Scientist: The target is gamma-butyrobetaine dioxygenase from Maioricimonas rarisocia, possibly just one domain: MASIPSNIRALSEEHVLELTWPDGRVQRIPFVYLRGECPCAECVHEVTGEKLIDVDSIPRDVHPTKLGLSGNYALRIVWSDGHFAGLYTWDRLSGLKESGPDAAR

The starting minibinder is: DSNTRTIELEDNVFPIDFSELNNLEDGKPPKIKAYYKDNDEDASKAYTYIVKNGTLSIYKKKTGELLFEYEKQ

Predicted complex (target, then binder):
């Protein structure tokens, strides 16, 4: 079970969400990748887990415009493309790869 | 501070002490500051902090835009 990060940083110039976990691990998740991993019912089939979103349709400059914390449970992200249903549990975030498909390096 | 969380969105950094989040009181401004990312200058006067029904909301004062929310469990 993942704990709440100590730092939650939407780094606009680097185009990554940077999370610092309580054990000191630093995780960097590219915005485009994170947007494509949105767990909501518009992006993921609730029964099969199949991605419904076309990742090629995601704007390359997509970025968070608002952040929210839902208690100790999850991070809500409102995206610049207007998508706002993204509620990411800390367990889900901790399991995402640090370098998505288009990460530099 | 072991209980401090840092939220960074756009050019601003909000160091939030989670013990302050447990003690939110409606109508009382929380002890939360904002700093500009590049030079650590105090940016707090650019924001409005509202606590209502255990929810902290941080608005950009110039535009009224909601940037951040914390909902108590």
């Amino acid at each position: 079970m993942a704990s709440i990060p100590s730092n939650i940083r939407a780094l606009s110039e680097e185009h990554v969400l940077e999370l610092t976990w309580p054990d000191g691990r630093v995780q960097r998740i590219p915005f485009v990748y994170l947007r494509g991993e949105c767990p909501c019912a518009e992006c993921v089939h609730e029964v099969t887990g199949e991605k419904l979103i076309d990742v090629d349709s995601i704007p390359r400059d997509v970025h968070p415009t608002k952040l929210g914390l839902s208690g100790n449970y999850a991070l809500r992200i409102v995206w610049s493309d207007g998508h706002f249903a993204g509620l990411y549990t800390w367990d889900r975030l901790s399991g995402l790869k640090e370098s998505g498909p288009d990460a530099a390096r | 501070d072991s209980n401090t969380r840092t939220i960074e969105l756009e050019d601003n950094v909000f160091p939030i002490d989670f013990s302050e989040l447990n003690n939110l009181e409606d109508g009382k401004p929380p002890k939360i500051k904002a700093y500009y990312k590049d030079n650590d200058e105090d940016a707090s006067k650019a924001y409005t902090y509202i606590v209502k029904n255990g929810t902290l909301s941080i608005y950009k004062k110039k535009t009224g835009e909601l940037l951040f929310e914390y909902e108590k469990q």

Where does it sit?

Colleague: Along two target strands, S6 to L11 and T65 to S70, pairing backbones with them through its own first and fifth strands. Every structure and outcome here is computed, with no lab measurement behind it.

Scientist: Binder D40 is a loop residue without steady target contact. Should I expect D40E to leave binding intact, or change it?

Colleague: Change it, much for the better, by prediction, so this becomes the template. E40 makes no steady contact either. Binder I7 now meets target L67 and L69, and binder I16 meets L69, but the contacts don't explain how.

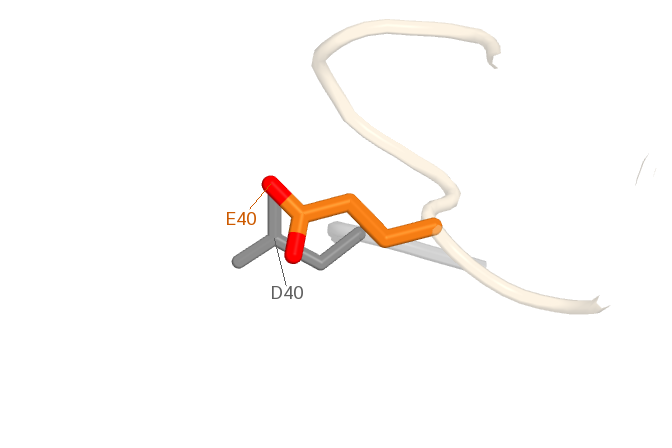
D40E, old side chain gray and new orange, with no target residue (blue in these close-ups) near enough to draw. In every panel, a dashed line is a polar contact in that particular model; the description keeps to bonds found in a majority of the models.

Scientist: E8 forms a salt bridge with target R9, L67 pairs with target L67, and F68 lies against target G68 and L69. Predict the consequence of E8Q/L67A/F68H.

Colleague: Probably far weaker engagement. No reliable pose emerges. Losing a charge and two hydrophobic side chains could each contribute.

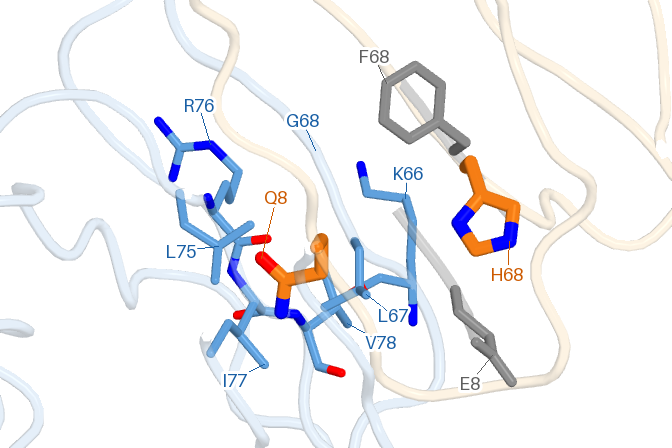
E8Q and F68H overlaid on the template's pose, with target K66 to G68 and L75 to V78.

Scientist: I only have budget for improvements. Does T6I/L9I/E65R qualify? T6 hydrogen-bonds to target N7, L9 touches target P64, K66 and L67, and loop residue E65 grazes target T65.

Colleague: It qualifies; predicted binding goes up, and we carry it forward. I6 rests against target N7 and R9, I9 adds target T65, and R65 hydrogen-bonds to T65's backbone, though the recent I7 and I16 contacts disappear. Isoleucine suits strands, which may help, but credit can't be divided.

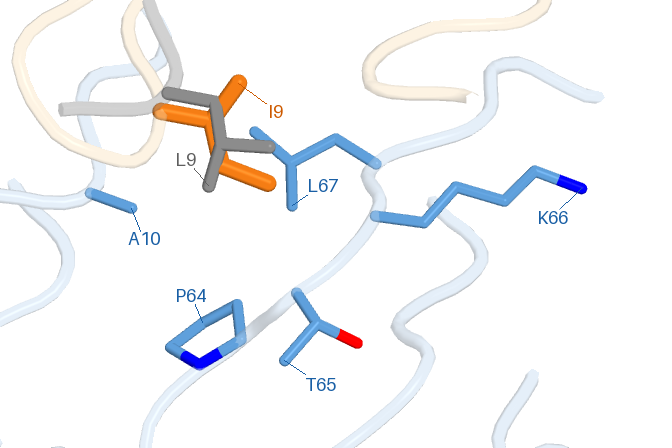
L9I with target A10 and P64 to L67.

Scientist: Binder L67 contacts the target only through its backbone. Does L67Q favour binding or disfavour it?

Colleague: Strongly disfavours it, in the prediction. The pairing survives, but binder I6, R65 and E69 lose contacts with target R9, T65 and K66, respectively. Leucine may support the binder's own structure here.

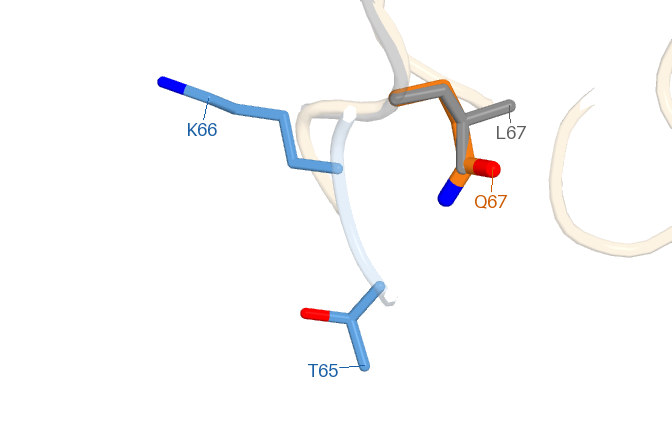
L67Q with target T65 and K66.

Scientist: S2, in the binder's opening loop, has no steady target contact. Would S2P change binding?

Colleague: It should leave it intact, and the template stays. P2 also stays clear, and a loose end presumably tolerates proline.

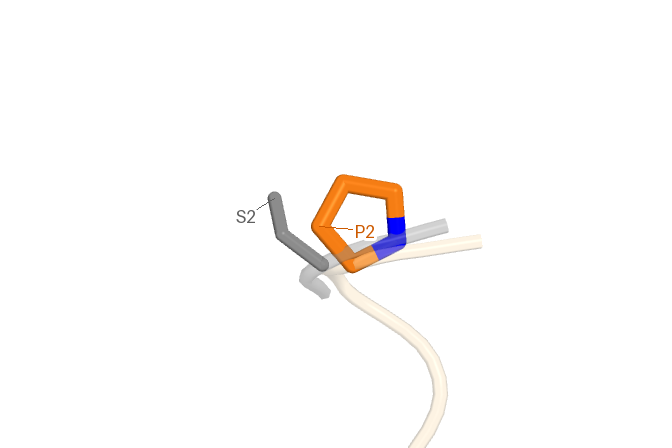
S2P, with no target residue near enough to draw.

Scientist: What follows from E8Q/D11E/L66F? E8 bridges to target R9, while in the loops D11 brushes target S12 and L66 leans on target K66.

Colleague: Probably much weaker engagement. Q8 hydrogen-bonds to R9 without the charge, and E11 sits near target E13, a like charge. F66 still meets K66, but binder I9 loses its contacts with target P64 and K66. Poorer electrostatics is a plausible cause.

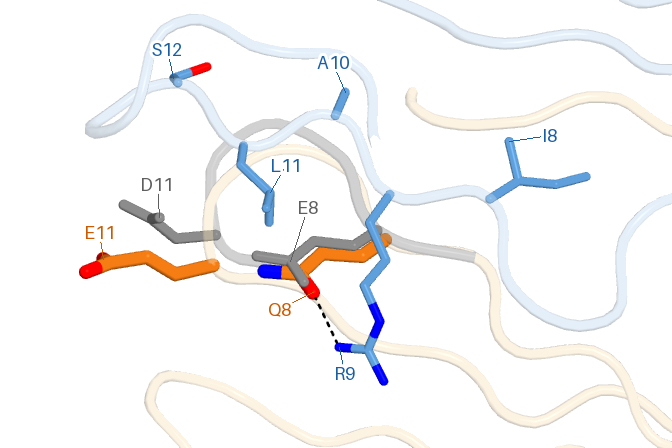
E8Q and D11E with target I8 to S12.

Scientist: Is E8Y/F68Y/Q73R worth my budget? E8 engages target R9, F68 covers target L67 and L69, and terminal Q73 touches target G71 and Y73.

Colleague: It isn't; predicted binding drops sharply. There is no dependable pose to inspect. The salt bridge is forfeited, and tyrosine's hydroxyl may sit badly among leucines.

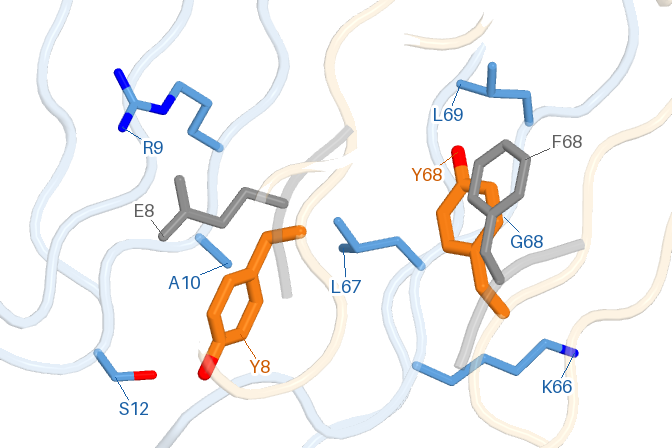
E8Y and F68Y overlaid on the template's pose, with target R9, A10, S12 and K66 to L69.

Scientist: D1 and A46 have no steady target contact, and L66 lies against target K66. Does D1G/A46Y/L66E help or hurt?

Colleague: It is predicted to help, and becomes the template. E66 keeps that contact and adds a salt bridge, while binder R5 gains a hydrogen bond to target I4's backbone. G1 and Y46 stay clear. Charge pairing is the likeliest reason, though it isn't isolated.

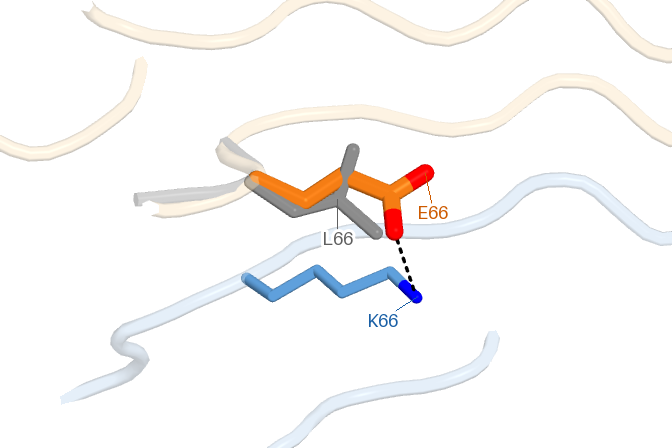
L66E with target K66.

Scientist: F18, on the binder's helix, touches target I4 and L69. Should I expect F18M to change binding?

Colleague: Expect it to stay intact, so we keep F18. M18 retains L69 but loses I4, and binder Q73 picks up target Y73. A flexible hydrophobic side chain apparently suffices.

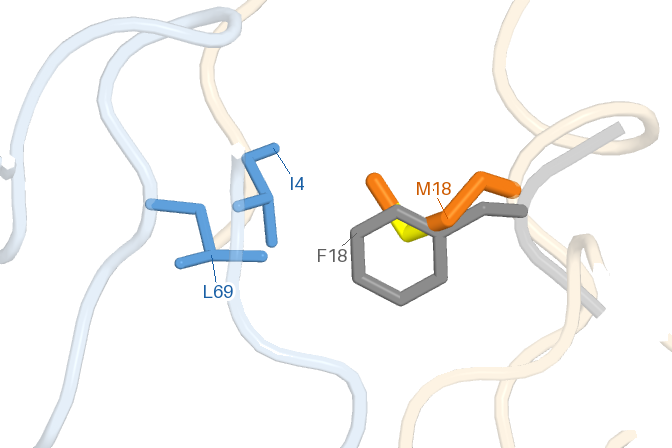
F18M with target I4 and L69.

Scientist: I9 spans target P64 to L67, loop residue E10 skims target A10, S12 and H63 to T65, and E66 bridges to target K66. Your prediction for I9V/E10R/E66Q?

Colleague: Probably far weaker engagement. V9 reaches only L67, R10 hardly makes contact, and Q66 offers K66 a neutral hydrogen bond. Reduced packing and the lost charge pair may both matter.

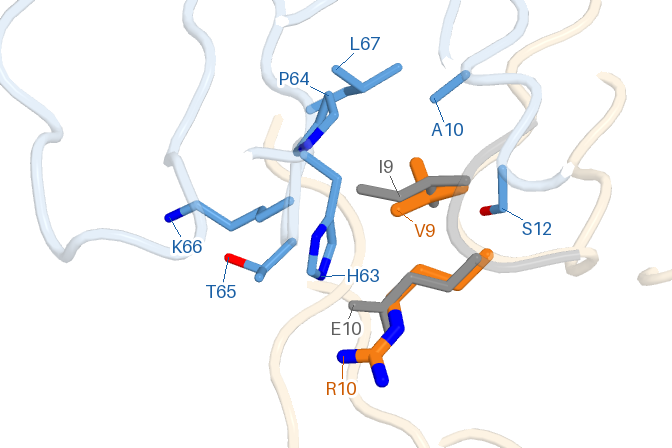
I9V and E10R with target A10, S12 and H63 to L67.

Scientist: Does R5E/R65Q/E71K qualify as an improvement? R5 holds target I4 to S6, R65 bonds to target T65's backbone, and E71 pairs with target L69 and G71.

Colleague: It doesn't; modelled binding falls steeply. The pose shifts, E5 lets go and K71 only grazes its partners, although Q65 keeps its bond. The two charge reversals may loosen both paired strands.

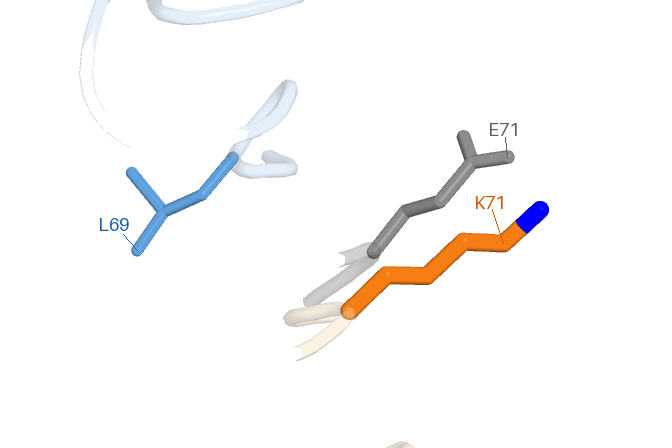
E71K with target L69.

Scientist: I6 rests against target N7 and R9, D17 in the second strand has no steady contact, and E71 pairs with target L69 and G71. Which way does I6T/D17V/E71V push binding?

Colleague: Strongly down, by prediction. T6 hydrogen-bonds to N7, V17 stays clear and V71 keeps the pairing. However, binder R5 releases target I4, and binder K37 approaches the similarly charged target R9. Either might contribute.

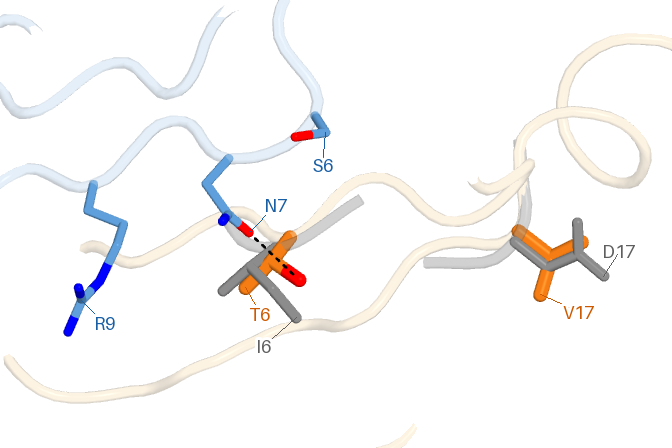
I6T and D17V with target S6, N7 and R9.

Scientist: Would I6L alone, at that same contact with target N7 and R9, change binding?

Colleague: It should leave it intact, and I6 stays. L6 keeps the backbone pairing and N7 but misses R9, suggesting that contact is dispensable.

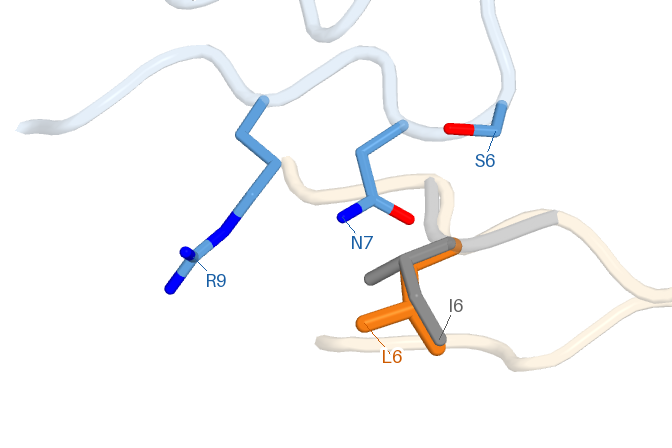
I6L with target S6, N7 and R9.

Scientist: Predict the effect of F68L/E69P/E71R. F68 covers target L67 and L69, E69 pairs with both and bridges to target K66, and E71 continues the pairing.

Colleague: Probably much weaker engagement. The model finds no trustworthy pose. Proline lacks the amide hydrogen needed for strand pairing, making it a natural suspect among the three.

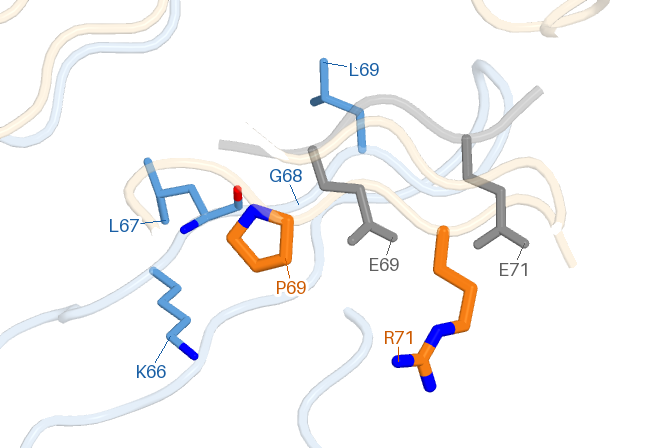
E69P and E71R overlaid on the template's pose, with target K66 to L69.

Scientist: E8 and E66 bridge to target R9 and K66, and Y70 touches target L69. Should I spend on E8V/E66Q/Y70H?

Colleague: No; predicted binding goes far down. V8, Q66 and H70 keep their partners, but both salt bridges vanish, which likely costs the most.

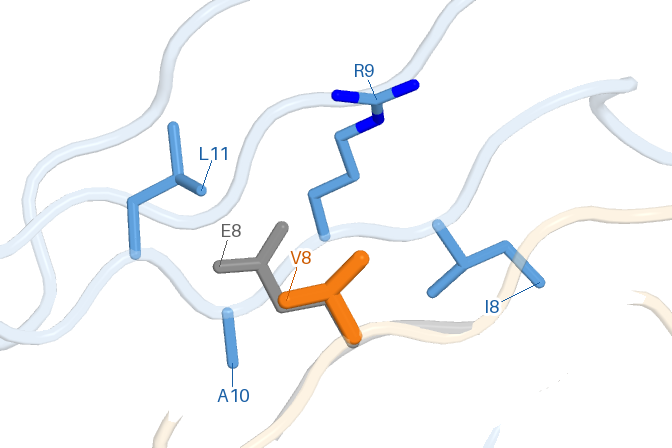
E8V with target I8 to L11.

Scientist: Does E8Y/L67F/E71Q favour binding? E8 pairs with target I8 and A10 besides bridging to R9, while L67 and E71 make backbone bonds along the other target strand.

Colleague: The prediction disfavours it heavily. F67 and Q71 stay paired. Y8 lies against target R9 and L11 but loses the salt bridge and the I8 bond, so added bulk seems a poor replacement.

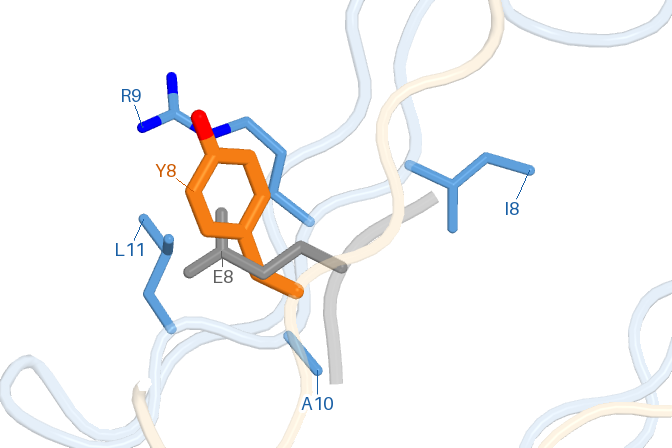
E8Y with target I8 to L11.

Scientist: I6 touches target N7 and R9, E8 bridges to R9, and E71 pairs with target L69 and G71. Should I expect I6H/E8L/E71D to change binding?

Colleague: Yes, much for the worse, as modelled. No convincing pose remains. Leucine can't complement R9's charge, and aspartate is a poor strand former, but these are only inferences.

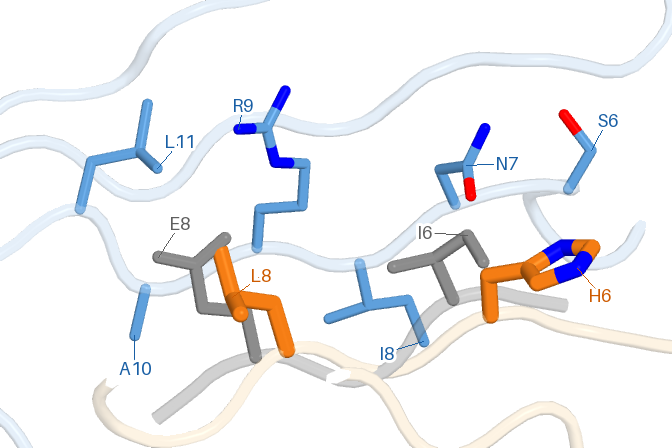
E8L and I6H with target S6 to L11.

Scientist: Which design comes out best overall?

Colleague: The one carrying D1G/T6I/L9I/D40E/A46Y/E65R/L66E, predicted to bind far better than the start, with a confidently modelled interface: GSNTRIIEIEDNVFPIDFSELNNLEDGKPPKIKAYYKDNEEDASKYYTYIVKNGTLSIYKKKTGRELFEYEKQ

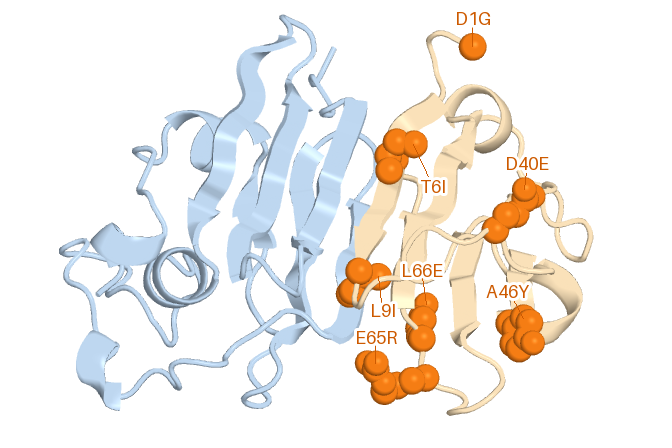
The final complex, target pale blue and binder pale orange, with side chains that differ from the start as orange spheres.

Scientist: So what does this target want?

Colleague: The predictions favour two strands paired with its backbone, through binder positions 6 and 8 on one side and 67, 69 and 71 on the other. They favour glutamates facing its positive charges: E8 at target R9, and E66 and E69 at target K66. Hydrophobic side chains complete the fit, with binder I7 against target I8, I9 along target P64 to L67, and F68, Y70 and F18 around target L69. Binder R5 and R65 add hydrogen bonds to the target's backbone.

Position 6 accepts isoleucine or leucine, and 18 accepts phenylalanine or methionine. Keep binder L67, since glutamine there is enough to weaken predicted binding sharply. Avoid proline in the paired strands, and be wary of replacing E8, F68 or E71: every such mutant fares far worse, though always with other substitutions alongside.